# Mutating a minibinder against thioredoxin

Target, thioredoxin: MSTHEITLENFGATVEQDGIVLLDFWAGWCGPCRQFAPVFDKAAQAHPDITFGKIDTEAQQQLAGSLGIRSIPTLMAFRDGVLVFNQPGALPAAQFEQLIDAVEGLDMDEVRAEIAKSESDQASS

Starting binder: QSLKYIPNIVFLPPDKNGKQMPPVLAIMDKNGNVSALVLRFKYDAKSEEAKKYYAEMEKYIKTPEFKEMMRKYFEENFPDELERLRQ

A model of the two together, with the target as the first chain:
């Protein structure tokens, strides 16, 4: 499976879909980004049920800026429209597969319930 | 698109015995309060050793030590998100 080009125009629809979306923020001048790209691409081939998207931060400066991207590579994961991972830096292949396993293992009812509990605790303060 | 919390999967350092801890989904609210969920890998975690270790993790994530570590993690990695959250 191939990776998808993510732009300001398609970002919302991509990350709001059900299932898992992994995003790689990169640029051509970025050596570590070029080293991570084959790890990301190989995972996309191994996980056809997951959407793998790449954001070229030079072409998508407004999108990257609005998302607060300050360094590249940056990796984000969404599941069922919920941001569940956002971290600067590349991951070695083994850690990237561990991230994918962790996202696949989320109980999204628990995640949503914990978020709701956190909001309720704020209100009662 | 206004966020009221910052959820993030966090891979923890090994415990004091060098054993890899399971990852957590950590959630920090606008007031800096942290809660977390212990995540399990896809492999079979039904052994009695695994069940005991996950039970210990469930206690650990409620400790002040863990919550302070996560607060520092969010402050170091998400300063802009925290600023937006606190507006």
């Amino acid at each position: 499976m191939s990776t998808h080009e993510i732009t300001l125009e398609n970002f919302g629809a991509t990350v709001e879909q059900d299932g898992i979306v992994l995003l790689d923020f990169w640029a051509g001048w970025c050596g570590p980004c070029r080293q991570f790209a084959p790890v990301f691409d190989k995972a996309a081939q191994a996980h056809p049920d997951i959407t793998f998207g790449k954001i070229d931060t030079e072409a998508q400066q407004q999108l990257a800026g609005s998302l607060g991207i300050r360094s590249i590579p940056t990796l984000m994961a969404f599941r069922d429209g919920v941001l569940v991972f956002n971290q600067p830096g590349a991951l070695p292949a083994a850690q990237f597969e561990q991230l994918i396993d962790a996202v696949e293992g989320l109980d999204m009812d628990e995640v949503r319930a914990e978020i709701a509990k956190s909001e309720s605790d704020q209100a009662s303060s | 698109q206004s966020l009221k919390y910052i959820p993030n999967i966090v891979f923890l350092p090994p415990d004091k015995n060098g054993k890899q801890m399971p990852p957590v989904l950590a959630i920090m609210d606008k007031n800096g309060n942290v809660s977390a969920l212990v995540l399990r890998f896809k492999y079979d975690a039904k052994s009695e050793e695994a069940k005991k270790y996950y039970a210990e993790m469930e206690k650990y994530i409620k400790t002040p030590e863990f919550k302070e570590m996560m607060r520092k993690y969010f402050e170091e990695n998400f300063p802009d998100e925290l600023e937006r959250l606190r507006q």

All structures and changes in binding described here were computed, not measured.

## Round 1: N8→L

In the binder's first strand, N8 lay against target F85 and hydrogen-bonded to the backbone of target N86. When N8→L was introduced, the complex was predicted to be weaker, and the starting design was kept. The leucine variant could not be placed reliably on the target, suggesting that a purely hydrophobic side chain suited this strand edge poorly.

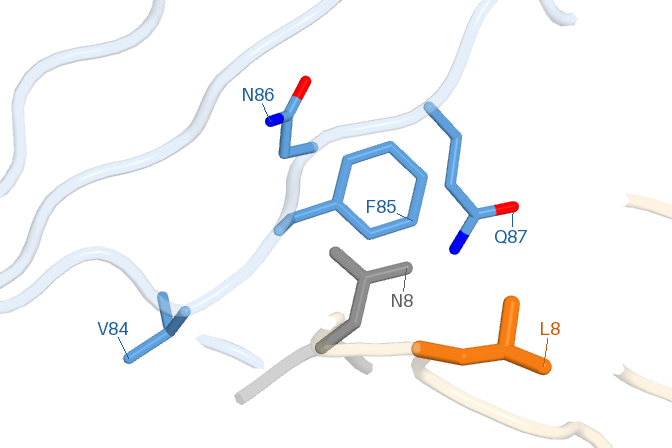
N8→L near target V84, F85, N86 and Q87, with the old side chain gray, the new one orange and target residues blue. In every panel, a dashed line is a polar contact in that particular model; the discussion ignores those that don't recur across predictions.

## Round 2: N8→D

The same asparagine, beside target F85 and N86, was changed to aspartate. Engineered into the starting design, the N8→D mutation roughly preserved predicted binding and was not adopted. D8 hydrogen-bonded to target Q87 instead. Binder I9 lost its backbone bond to target V84, while binder Y5 and P7 picked up target L83. A polar residue of this size could apparently find another partner where leucine could not.

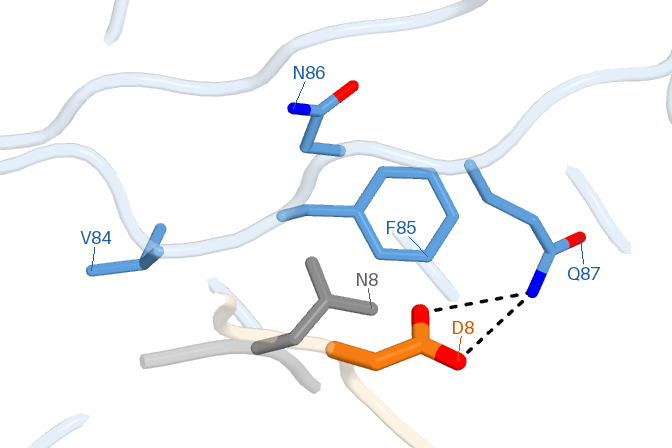
N8→D beside target V84, F85, N86 and Q87.

## Round 3: L39→I

L39, in a binder loop, rested on target L106. L39→I was predicted to improve binding greatly, and this became the best design so far. I39 kept L106 and added target A102 and G105, and binder F11 also reached A102. Branching closer to the backbone probably let isoleucine fit the shallow surface formed by these small residues. The gain came despite the loss of binder K42's salt bridges to target D101 and E104.

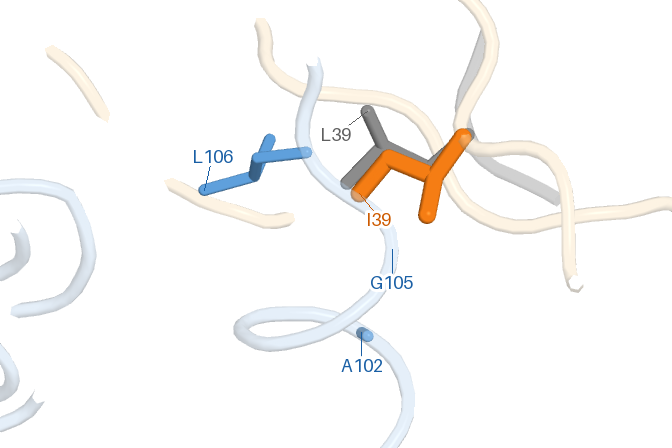
L39→I with target A102, G105 and L106.

## Round 4: L25→V

From the binder's second strand, L25 contacted the target's hydrophobic V84, L106 and V111. With L25→V introduced, the modelled complex was much weaker, so leucine stayed. V25 only grazed L106. The shorter side chain probably could not reach far enough to fill the space among the three target residues.

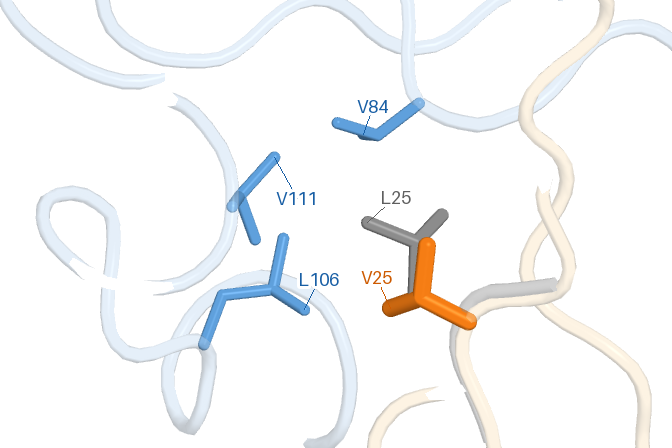
L25→V among target V84, L106 and V111.

## Round 5: L37→F

L37, in the binder's third strand, lay against E110, V111 and E114 of a target helix. Engineered into the best design so far, the L37→F mutation loosened predicted binding and was dropped. F37 touched the same three residues, but binder I9 lost its backbone bond to target V84 and binder F11 lost target L99. The bulky ring may have shifted the binder enough to disturb these contacts.

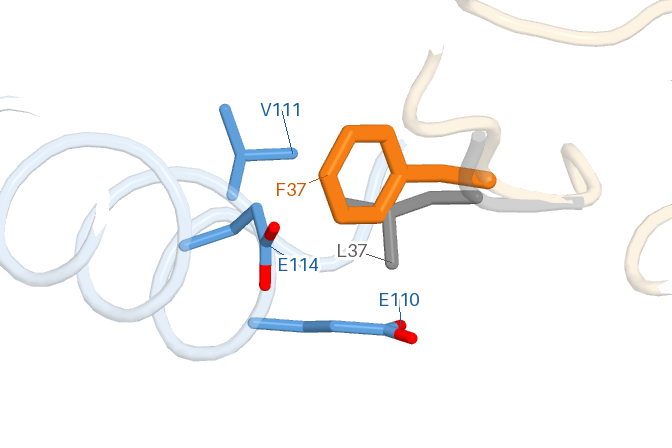
L37→F against target E110, V111 and E114.

## Round 6: K4→A, F11→L and D29→T

Binder K4, in a loop, made a backbone hydrogen bond to target Q122, which D29 in the second strand also touched. F11, in another loop, covered target Q98, L99 and A102. Together, K4→A, F11→L and D29→T made little difference to predicted binding, and none was kept.

A4 brushed target E119, T29 met target S118, and L11 touched target Q95 and Q98 but neither L99 nor A102. Binder P23 gained a contact with A102. Gains and losses may have cancelled, but the individual effects could not be separated.

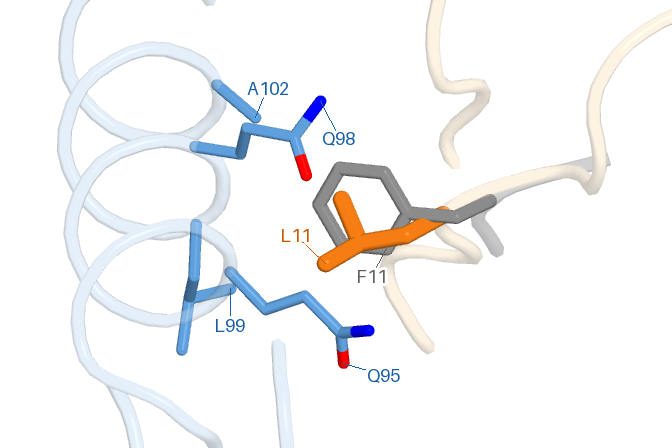
F11→L with target Q95, Q98, L99 and A102.

## Round 7: I39→F

Binder I39 sat over target A102, G105 and L106. When I39→F was introduced, the complex was predicted to be far weaker, and isoleucine was retained. No dependable binding arrangement emerged. Phenylalanine was probably too large for a spot where the binder loop came close to the target's backbone.

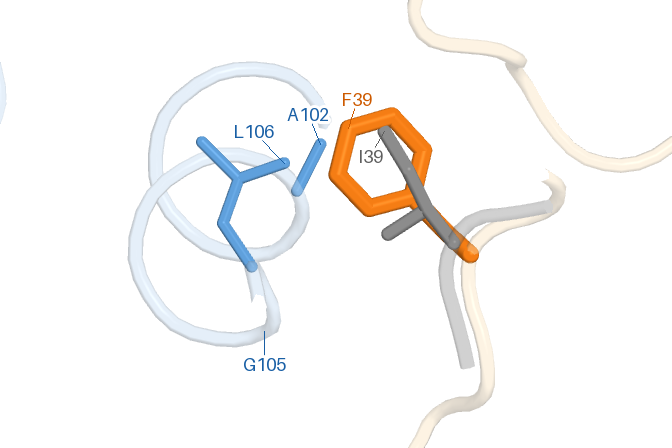
I39→F near target A102, G105 and L106.

## Round 8: Y73→W

Y73, in the binder's second helix, made only glancing contact with target Q87. In the best design so far, the Y73→W mutation left computed binding about the same and was set aside. The larger ring lay against Q87, and binder N8 and I9 also gained contacts with that residue. Extra contact with this polar side chain seemed to be worth little.

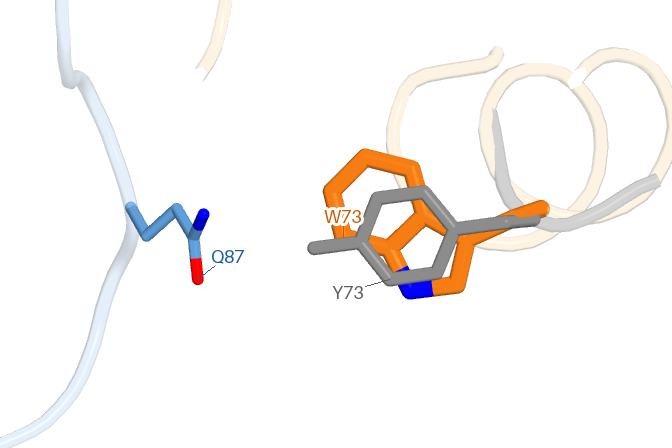
Y73→W beside target Q87.

## Round 9: L37→I

Binder L37 still contacted target E110, V111 and E114. L37→I was predicted to improve binding, and it joined L39→I in the best design so far. I37 touched the same residues, and the only new feature was a potentially repulsive approach of binder E58 to target E110, so the contacts did not explain the gain. Isoleucine generally favors strands and may have steadied this one without the bulk of phenylalanine.

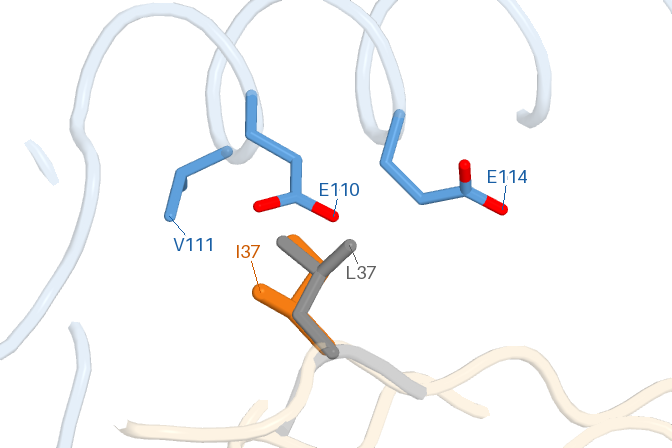
L37→I against target E110, V111 and E114.

## Round 10: L25→R

Binder L25 occupied the space among target V84, L106 and V111. Once L25→R was introduced, the predicted complex was much weaker, and the mutation was discarded. The variant had no trustworthy placement on the target. Burying a charge among hydrophobic residues was probably too costly. Taken with the valine result, this suggested a need for both length and nonpolar character.

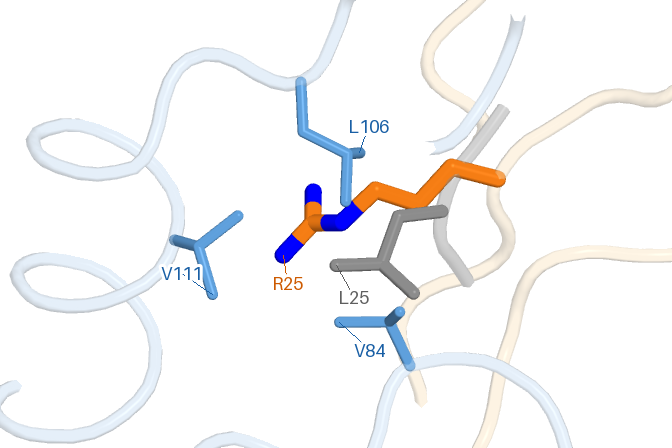
L25→R near target V84, L106 and V111.

## Round 11: Y5→E, P7→Q and I27→F

Binder Y5, in a loop, lay on target I115, and P7, in the first strand, touched target L83. I27, in the second strand, skimmed target E114, I115 and S118. Engineered into the best design so far, Y5→E, P7→Q and I27→F together tightened predicted binding, and all three were carried forward.

E5 hydrogen-bonded to target S118, though it came near the like-charged E114. Q7 hydrogen-bonded to the backbone of L83, which proline's side chain could not do, and F27 settled against E114. The new bonds and firmer packing may all have helped, but no single mutation could be credited.

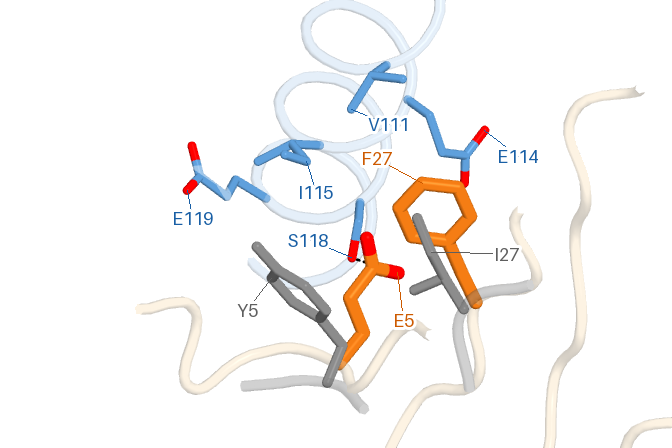
Y5→E and I27→F with target V111, E114, I115, S118 and E119.

## Round 12: F27→Y

The binder's new F27 rested against target E114. F27→Y was predicted to impair binding severely and was not kept. Y27 retained the contact and added a hydrogen bond to E114, while binder E5 moved away from that glutamate. These changes looked favorable and did not account for the outcome. The hydroxyl may have been hard to accommodate in a confined space.

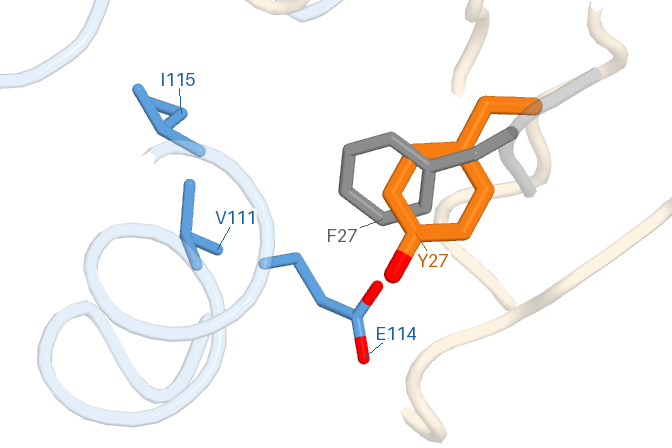
F27→Y with target V111, E114 and I115.

## Round 13: F27→W

Binder F27, lying on target E114, was next changed to tryptophan. When F27→W was introduced, the computed complex was much weaker, so phenylalanine remained. W27 still touched E114, but binder S35 lost its hydrogen bond to that residue. The tyrosine and tryptophan results together suggested little room for anything larger than phenylalanine.

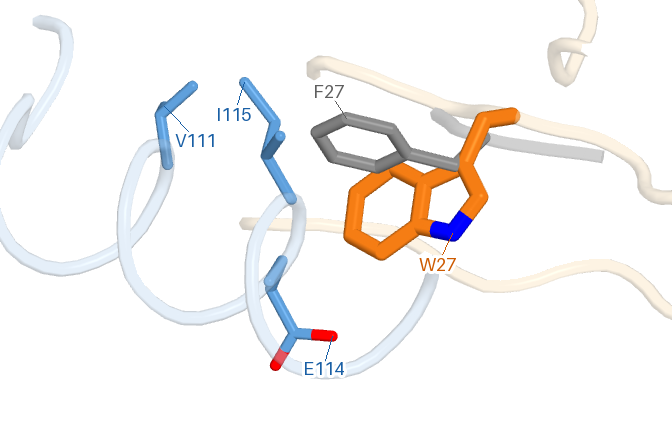
F27→W with target V111, E114 and I115.

## Round 14: F78→Y

F78, in a binder loop, scarcely reached target N86. Engineered into the best design so far, the F78→Y mutation roughly preserved predicted binding and was not taken up. Y78 formed a hydrogen bond to the N86 backbone. At the rim of the interface, such a bond may simply have replaced one with water.

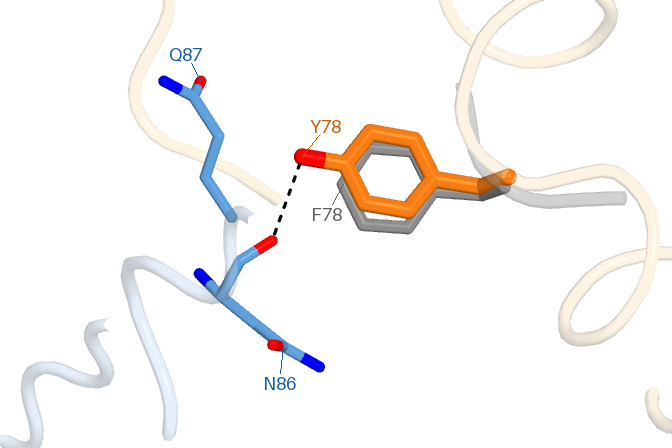
F78→Y beside target N86 and Q87.

## Round 15: R40→Y

Binder R40, in the loop after the third strand, just brushed target G105. R40→Y made no clear difference to predicted binding, and arginine stayed. Y40 touched G105 equally lightly. Neither side chain seemed to engage the target enough for its chemistry to matter.

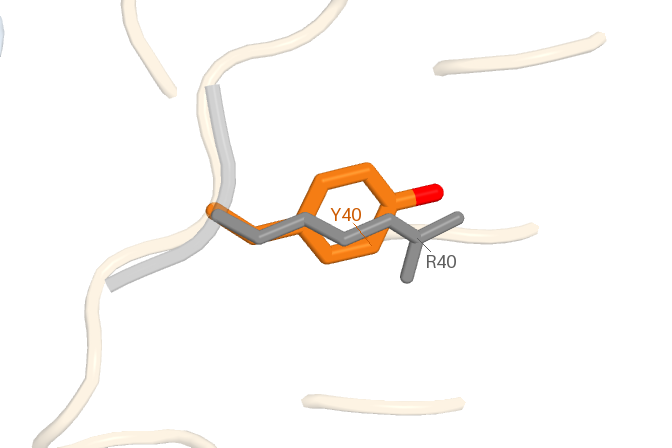
R40→Y, with no target residue close enough to be drawn.

## Round 16: F11→L

Binder F11 spanned Q98, L99 and A102 on a target helix. When F11→L was introduced alone, the complex was predicted to be weaker, and the mutation was dropped. L11 kept only Q98, although binder I9 and P23 picked up L99 and A102, respectively. The broad ring probably covered this patch better. In round 6, the accompanying mutations or the earlier background may have masked that cost.

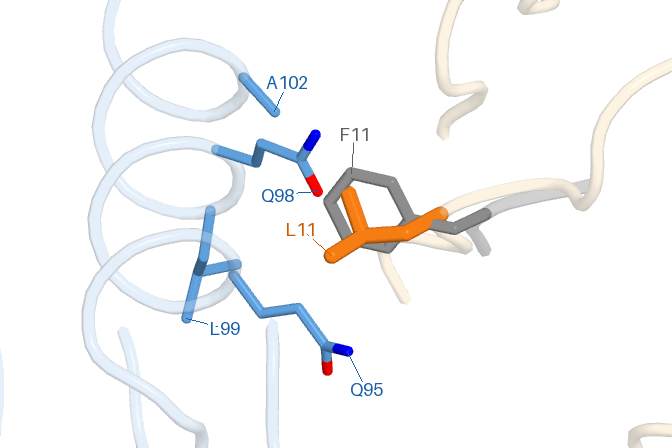
F11→L with target Q95, Q98, L99 and A102.

## Round 17: F41→K

F41, in a binder loop, lay against target D101 and A102. Placed in the best design so far, the F41→K mutation left modelled binding about the same and was not adopted. K41 made no lasting contact with the target, not even a salt bridge to D101. The ring's contacts had apparently contributed little.

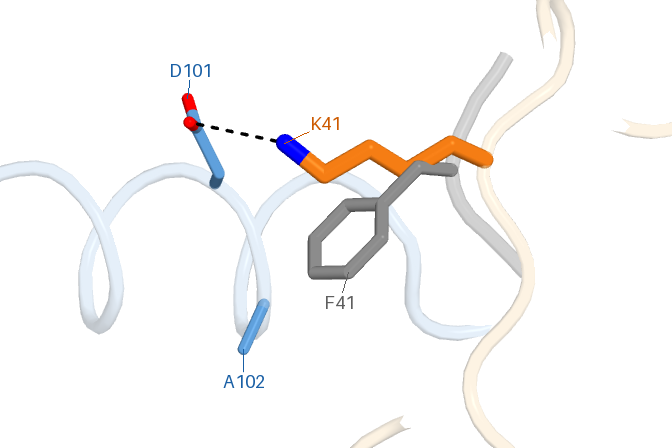
F41→K near target D101 and A102.

## Round 18: N8→S, I37→R and D80→W

Binder N8 touched target F85 and bonded to the N86 backbone, while I37 lay on target E110 and V111. D80, in the binder's third helix, formed a salt bridge with target R70. Together, N8→S, I37→R and D80→W were predicted to impair binding greatly, and none was kept.

S8 only grazed the target strand. R37 traded its packing for a salt bridge with target E114, and W80 met target G68 in place of R70. The new contacts probably failed to make up for those lost, though the cost could not be assigned to any one mutation.

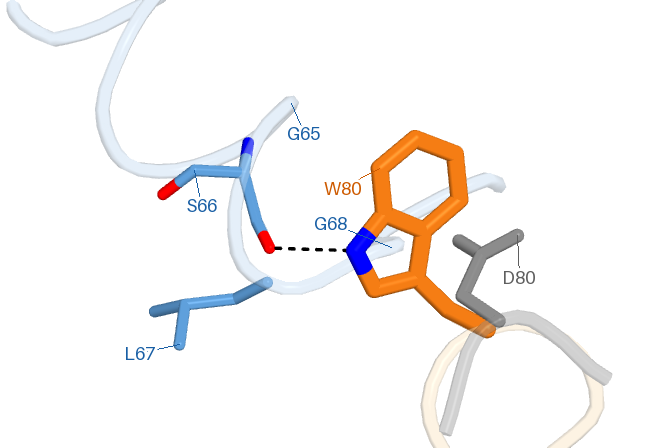
D80→W near target G65, S66, L67 and G68, with the old binder laid onto the new pose.

## The best design and what thioredoxin wants

The best design came from round 11 and carried Y5→E, P7→Q, I27→F, L37→I and L39→I. It was predicted to bind far better than the start, with a confidently modelled interface.

Final binder: QSLKEIQNIVFLPPDKNGKQMPPVLAFMDKNGNVSAIVIRFKYDAKSEEAKKYYAEMEKYIKTPEFKEMMRKYFEENFPDELERLRQ

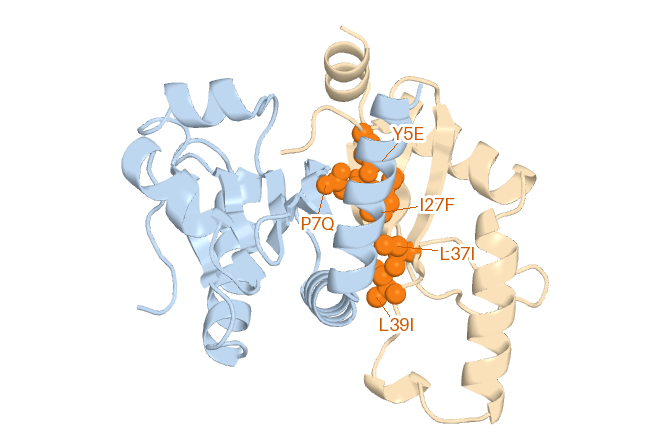
The final complex, with the target pale blue, the binder pale orange and side chains that differ from the start as orange spheres.

The predictions favored closely fitted nonpolar side chains over the target surface formed by V84, L99, A102, L106 and V111. On the binder, that meant leucine at 25, isoleucine at 37 and 39, and phenylalanine at 11. Phenylalanine at 27, against target E114, was preferred to tyrosine or tryptophan.

Along the target's strand, the favored design paired the backbone of binder I9 with V84 and kept polar residues at 7 and 8 to bond with the backbones of L83 and N86. Binder E5, S35 and D80 added polar links to target S118, E114 and R70, though none was tested alone.

The predictions argued against a short or charged residue at binder position 25, phenylalanine at 37 or 39, and leucine at 8 or 11. The substitutions tried at 40, 41, 73 and 78 changed little, and an added hydrogen bond did not by itself bring better predicted binding.